The target, a DinB family protein: MSKVLKRFEDFIENVNLINDEILDKSIGAWSVRDVISHLTNWDRYSLDVMVPLMEDGARLPEWVDHDKHNQIAVKKAAEYVNADSLKQDFRDTRLELVKALMNLNPELRFTIGKGKRTYSIDSYTKIFVHHDEHHMKQIQEIM

The starting minibinder, 65 residues long: QPSKAYLEEFVEFYKFFLNLDGDDDDDKDKDKGGVEEELEELKKKMDPDDLEAVQFLFKAFFPVQ

Here is the predicted structure of the unmutated complex.
């Protein structure tokens, strides 16, 4: 397992340690609950849309419409029956994604959308590690 | 309208994206001259289609506020 994939997986514990009592606290327009659902929803997108298309030399689809995708995550946040189910869905989705990424050839390279940047599994994953750490900073500021 | 803090966060994301293939430790984001001038220099280093992707991801990952 690469260092990047390990950081990506290890973030599960950071989410697990978020105090249930702050899930309804606001970070701007979103609650902490919304943020966790948002992270899960992006992992689900990677798992269902991007990872299946990762082959050497592939051109993956353009990134989805961020407004529509994010609104789905906010709607889902309200549908979890409790904090445990919210955290469980994040953990299960993240573990499934890490397993899927680990099963790919680590030497494959691909592009996304119209862009010319070549991605590896690790550079693709780094985008989401950075995203995780950004939101964790926001959450930590209100804990 | 973008605050200075929002613009600084965008520049940090931009620098991260430029160094995506490097090590995970880079943070050379010291305020030098001004964030707007730094942004203009960074924009020159990236293909326009890749820049569009960076802008798109920033909005997706850092939704308003």
């Amino acid at each position: 397992m690469s260092k990047v994939l390990k950081r990506f997986e290890d973030f599960i514990e950071n989410v697990n340690l978020i105090n249930d009592e702050i899930l309804d606290k606001s970070i701007g327009a979103w609650s902490v609950r919304d943020v966790i659902s948002h992270l899960t929803n992006w992992d689900r997108y990677s798992l269902d849309v991007m990872v299946p298309l990762m082959e050497d030399g592939a051109r993956l689809p353009e990134w989805v419409d961020h407004d529509k995708h994010n609104q789905i995550a906010v709607k889902k946040a309200a549908e979890y029956v409790n904090a445990d189910s919210l955290k469980q869905d994040f953990r299960d989705t993240r573990l499934e994604l890490v397993k899927a990424l680990m099963n790919l050839n680590p030497e494959l390279r691909f592009t996304i959308g119209k862009g010319k940047r070549t991605y590896s599994i690790d550079s693709y994953t780094k985008i989401f590690v950075h995203h995780d750490e950004h939101h964790m900073k926001q959450i930590q500021e209100i804990m | 309208q973008p605050s200075k803090a929002y613009l600084e966060e965008f520049v940090e994301f931009y620098k991260f994206f430029l160094n995506l293939d490097g090590d995970d430790d880079d943070d050379k984001d010291k305020d030098k001259g001004g964030v707007e001038e730094e942004l203009e220099e960074l924009k020159k280093k990236m293909d326009p289609d890749d820049l569009e992707a960076v802008q798109f991801l920033f909005k997706a990952f850092f939704p308003v506020q």

The target site combined aromatic residues (Trp30, Trp42, Trp63), a basic loop (Lys114, Lys116, Arg117) and a helix bearing Lys126, Ile127 and several histidines. The binder met it with its first and third helices and neighboring loops. All structures and outcomes described here were computed, not measured.

## Mutant 1

Valine 35 to alanine was predicted to preserve affinity relative to the starting design, which remained the reference, the best design so far. Neither side chain, in the binder's second helix, made lasting contact with the target.

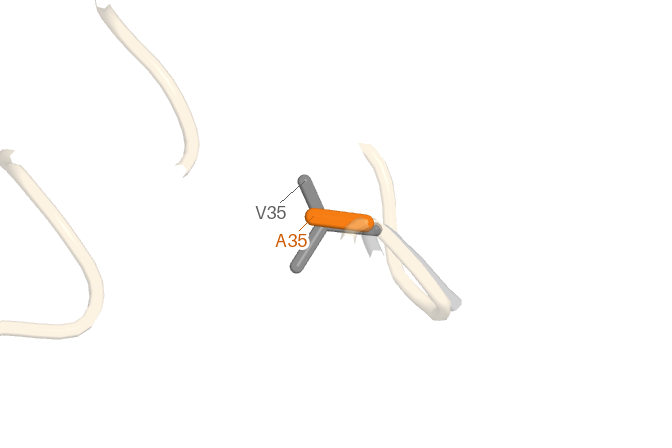
Valine 35 to alanine, with the old side chain gray and the new orange; target residues, blue in close-ups, are too distant to appear. Each close-up shows one of several predicted models, with close polar atoms joined by dashes; the text counts only contacts that most of the models share.

## Mutant 2

With phenylalanine 17 changed to methionine, the design became a tighter binder in the model, and the new reference. This first-helix position kept its backbone hydrogen bond to target Arg117 and its contact with Ile127, but stopped packing against Arg117 and Tyr119. A flexible thioether may have fitted beside Ile127 more easily than a rigid ring.

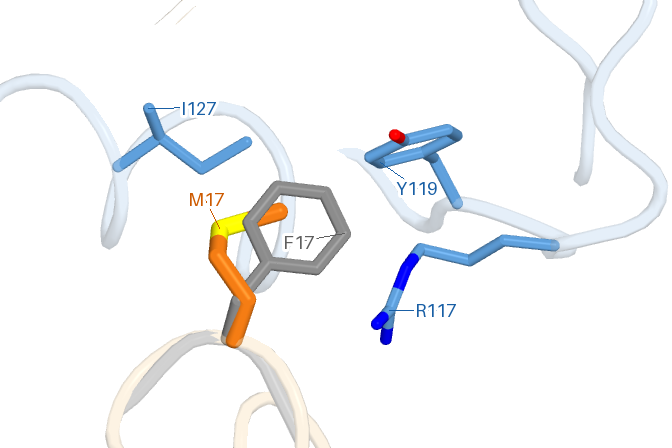
Phenylalanine 17 to methionine, with target Arg117, Tyr119 and Ile127.

## Mutant 3

Leucine 57 to methionine left the predicted interface about as strong, and was not retained. Both hydrophobic side chains reached target Trp63 from the third helix, and losing the contact with Ile127 carried no evident cost.

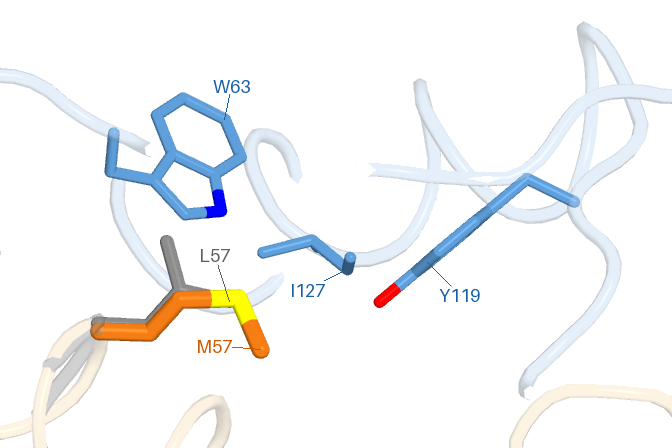
Leucine 57 to methionine, with target Trp63, Tyr119 and Ile127.

## Mutant 4

Phenylalanine 16 to valine, aspartate 49 to glutamate and phenylalanine 61 to tyrosine were together predicted to reduce affinity sharply. No reliable binding geometry emerged. In the reference, binder Phe16 lay against target Lys126, Ile127 and His130, and binder Phe61 among target Trp42, Ile127, Phe128 and His131. Shrinking the first or adding a hydroxyl to the second could have disrupted this packing.

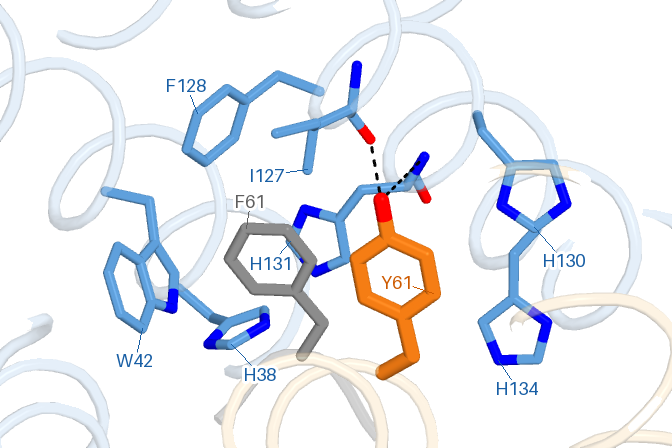
Phenylalanine 61 to tyrosine, with target Trp42, Ile127, Phe128 and His131.

## Mutant 5

Changing phenylalanine 13 to tyrosine, phenylalanine 16 to methionine and leucine 57 to isoleucine gave a weaker predicted binder. Binder Tyr13 and Met16 still touched target His130, but position 16 lost target Lys126, and positions 16 and 57 both lost Ile127. Thinner coverage of the target helix was a plausible cause.

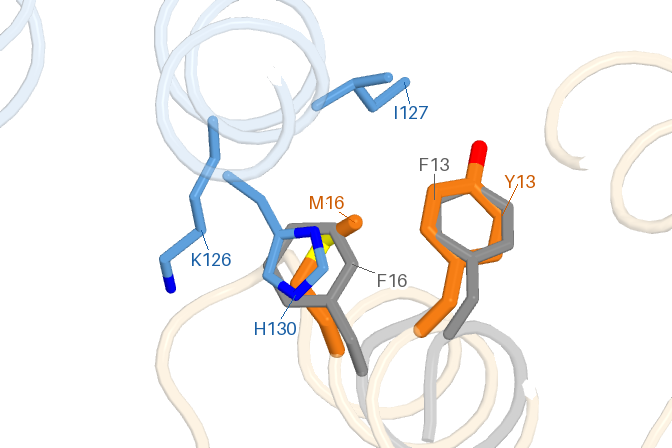
Phenylalanine 16 to methionine and phenylalanine 13 to tyrosine, with target Lys126, Ile127 and His130.

## Mutant 6

Under phenylalanine 16 to methionine, aspartate 50 to asparagine and glutamine 65 to phenylalanine, computed interface strength hardly changed, and the reference stood. Binder Asn50 lacked the aspartate's hydrogen bonds to the backbone of target Lys116 and Arg117, and other contacts with that loop lapsed. New contacts from binder Phe65 and Glu9 to target His134 may have compensated.

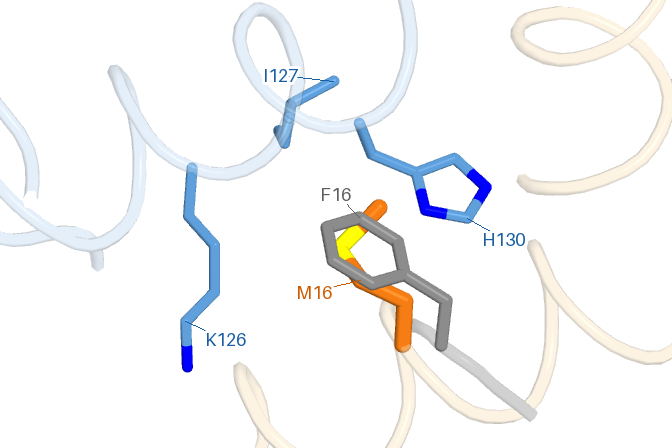
Phenylalanine 16 to methionine, with target Lys126, Ile127 and His130.

## Mutant 7

Leucine 20 to arginine was predicted to reduce affinity. From a binder loop, leucine had nestled among target Arg117, Tyr119, Ser123, Lys126 and Ile127, whereas arginine held no stable contact. The patch apparently suited a nonpolar side chain better than another positive charge.

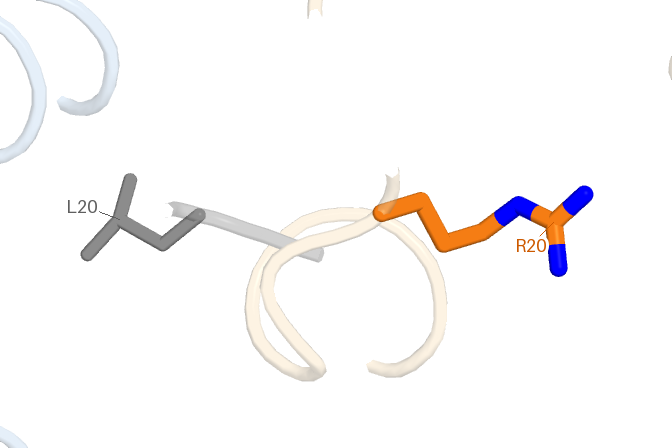
Leucine 20 to arginine, with the old binder superimposed on the new pose and no target residue near enough to show.

## Mutant 8

Once glycine 22 to serine, alanine 53 to glutamine and phenylalanine 62 to tyrosine were introduced, modelled binding tightened, and all three entered the reference. Binder Gln53 reached from the third helix to hydrogen-bond with the backbone of target Ile112, where alanine had only grazed Trp63. Binder Tyr62 added a hydrogen bond to target His130 while still resting on His134, and binder Ser22 made a backbone hydrogen bond to target Lys126. Any of these bonds could have contributed.

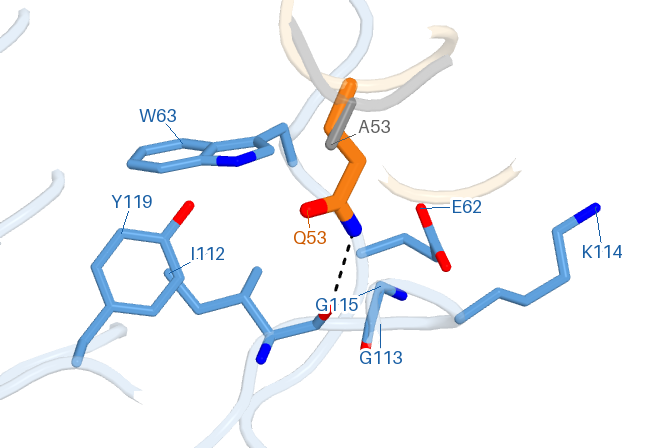
Alanine 53 to glutamine, with target Glu62, Trp63 and Ile112.

## Mutant 9

Glutamate 12 to asparagine, aspartate 47 to serine and valine 64 to proline weakened the predicted interface. Binder positions 12 and 64 had no persistent contacts before or after. Target Lys116, however, lost its salt bridges to both binder Asp47 and Asp49, suggesting poorer charge pairing as the cause.

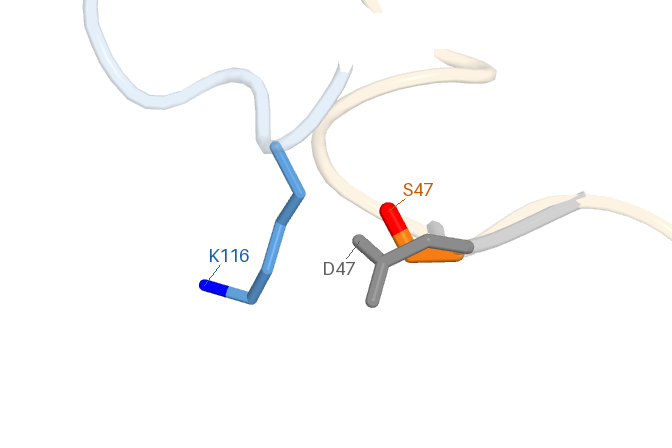
Aspartate 47 to serine, with target Lys116.

## Mutant 10

Aspartate 21 to glycine, glutamine 53 to asparagine and tyrosine 62 to histidine were predicted to preserve affinity, and were not adopted. The shorter amide at binder position 53 still bonded to the backbone of target Ile112, while binder His62 hydrogen-bonded to target His134 instead of His130. The polar roles seemed to have been conserved.

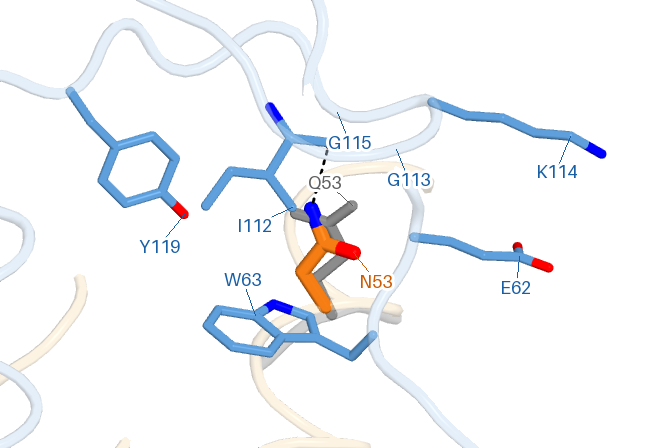
Glutamine 53 to asparagine, with target Glu62, Trp63 and Ile112.

## Mutant 11

Changing phenylalanine 16 to tyrosine, aspartate 21 to tyrosine and leucine 57 to glutamate produced a far weaker predicted binder. It could not be placed reliably, so no new contacts explained the loss. A carboxylate where leucine had met target Trp63, or a hydroxyl near target Ile127, may have been costly to bury.

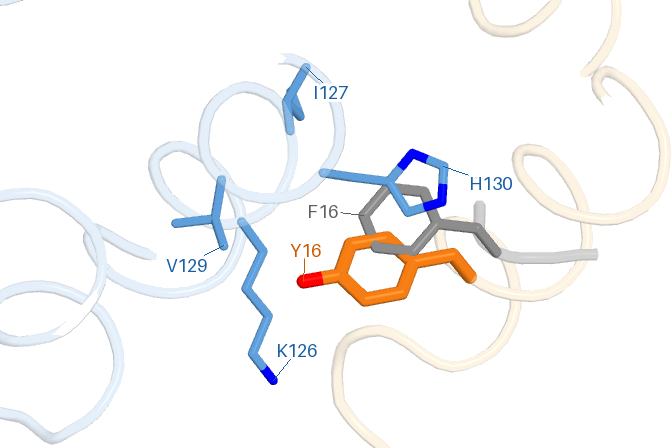
Phenylalanine 16 to tyrosine, with target Lys126, Ile127, Val129 and His130.

## Mutant 12

Under glutamate 9 to arginine, aspartate 21 to isoleucine and aspartate 47 to tryptophan, the modelled interface weakened. Binder Trp47 lay against target Lys116 but could not replace the salt bridge, and positions 9 and 21 stayed peripheral. Removing three acids probably suited the basic site poorly.

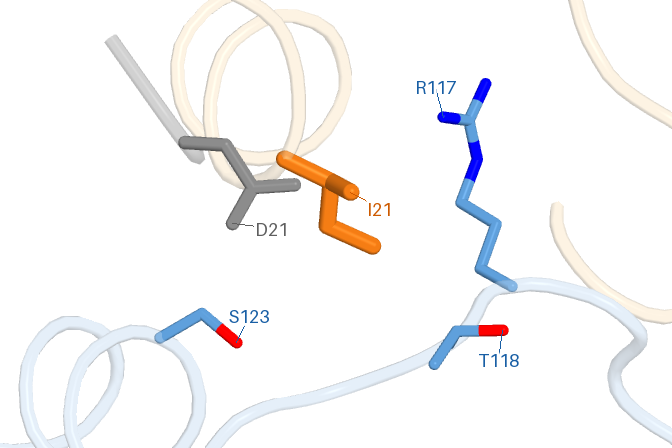
Aspartate 21 to isoleucine, with target Arg117, Thr118 and Ser123.

## Mutant 13

Phenylalanine 16 to tryptophan, aspartate 49 to glycine and lysine 59 to histidine were predicted to reduce affinity greatly. Binder Trp16 and His59 kept their predecessors' partners, but Gly49 forfeited the salt bridge to target Lys116, and binder Glu52 came near the like-charged target Glu62. Glycine may also have destabilized the third helix, and a cost from the bulkier indole could not be excluded.

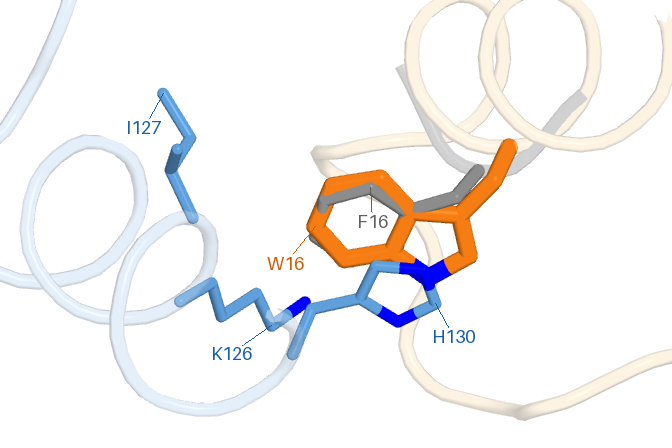
Phenylalanine 16 to tryptophan, with target Lys126, Ile127 and His130.

## Mutant 14

Tyrosine 14 to valine, leucine 18 to valine and valine 64 to proline yielded a tighter predicted binder, which became the reference. None of these positions did more than brush the target, so their contacts offered no explanation. The effect may have been indirect, since binder Phe61 gained a backbone hydrogen bond to target His131, and binder Gln65 bonded to the backbone of target Gly28.

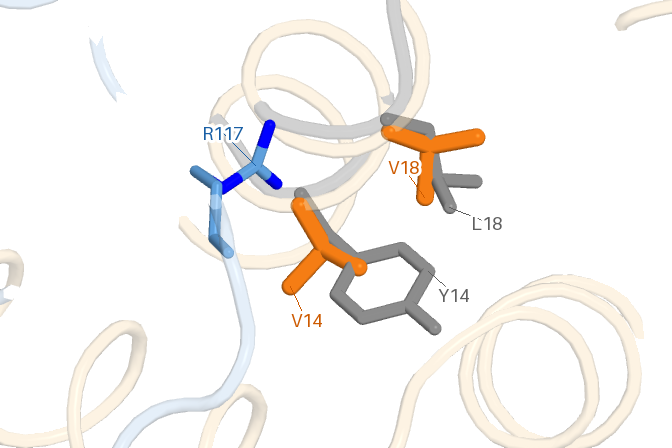
Leucine 18 to valine and tyrosine 14 to valine, with target Arg117.

## Mutant 15

Aspartate 26 to glutamate made the computed interface neither stronger nor weaker, leaving the reference unchanged. The substitution conserved charge at a binder loop position that did not engage the target.

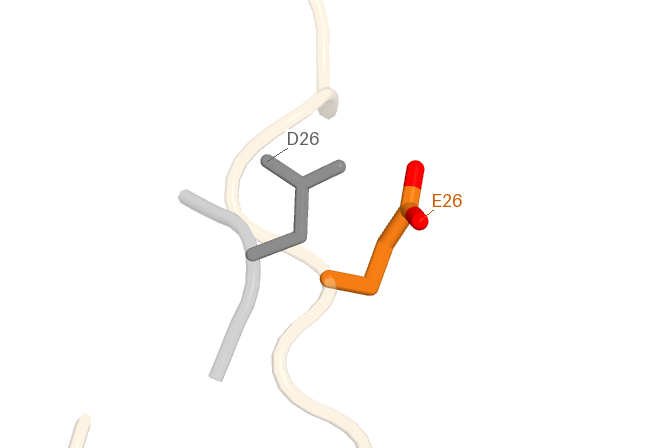
Aspartate 26 to glutamate, with no target residue near enough to show.

## Mutant 16

Phenylalanine 16 to tryptophan, phenylalanine 61 to aspartate and tyrosine 62 to serine were predicted to reduce affinity severely. Binder Asp61 hydrogen-bonded to target His131 but abandoned Trp42, Ile127 and Phe128. Binder Trp16 also lost target Ile127, and binder Ser62 lost target His134. New polar bonds apparently could not repay so much lost packing.

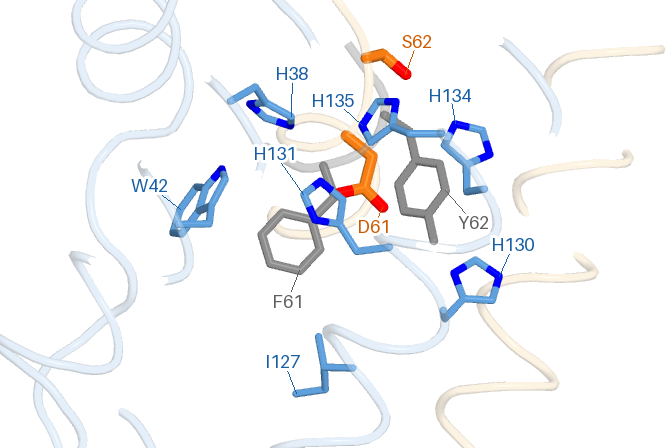
Phenylalanine 61 to aspartate and tyrosine 62 to serine, with target Trp42, Ile127, His131 and His134.

## Mutant 17

Once glutamine 1 to glycine, phenylalanine 56 to glutamine and lysine 59 to isoleucine were introduced, predicted binding tightened, and all three were kept. Binder Ile59 rested on target His66 as lysine had, position 56 still only skimmed it, and position 1 remained free. These contacts did not explain the gain, though new packing of binder Glu9 on target His134 and binder Gln53 on target Trp63 may have helped.

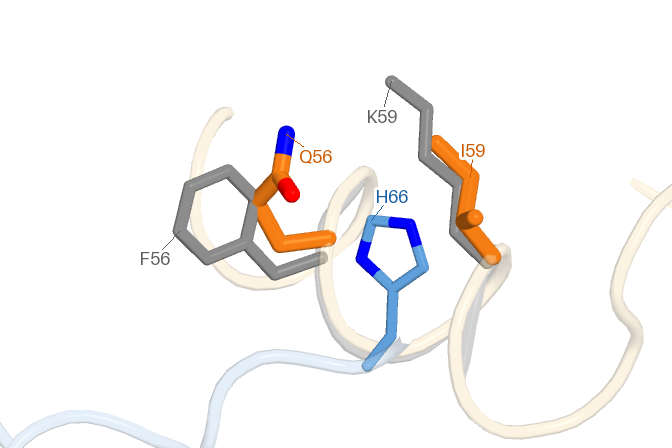
Phenylalanine 56 to glutamine and lysine 59 to isoleucine, with target His66.

## The final design and the site's preferences

Mutant 17, which inherited the substitutions of mutants 2, 8 and 14, was the best design, predicted to bind far better than the start: GPSKAYLEEFVEFVKFMVNLDSDDDDDKDKDKGGVEEELEELKKKMDPDDLEQVQQLFIAFYPPQ

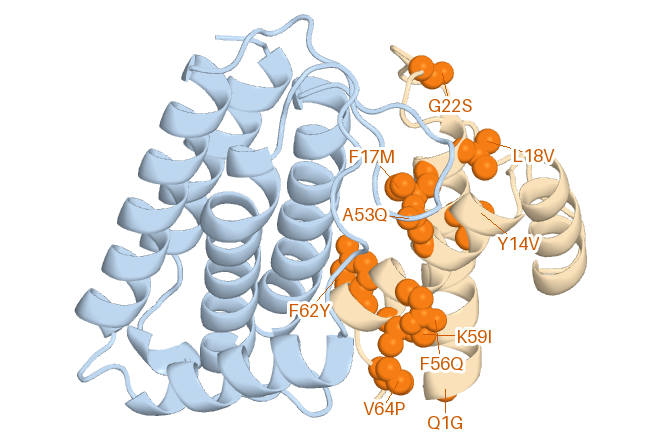
The final complex, with the target pale blue, the binder pale orange and side chains differing from the start as orange spheres.

The predictions favored nonpolar binder side chains around target Ile127: phenylalanine at 16 and 61, methionine at 17 and leucine at 20. Of these, only 17 and 20 were tested singly. They also favored acids at binder positions 47 and 49 facing target Lys116, an amide at 53 for the backbone of target Ile112, a hydrophobic residue at 57 against target Trp63, and a ring at 62 beside target His134.

They disfavored arginine at binder position 20, and combinations that removed the acid at 47 or 49 or put polar groups at 57 or 61. No mutant that replaced binder Phe16 improved predicted binding.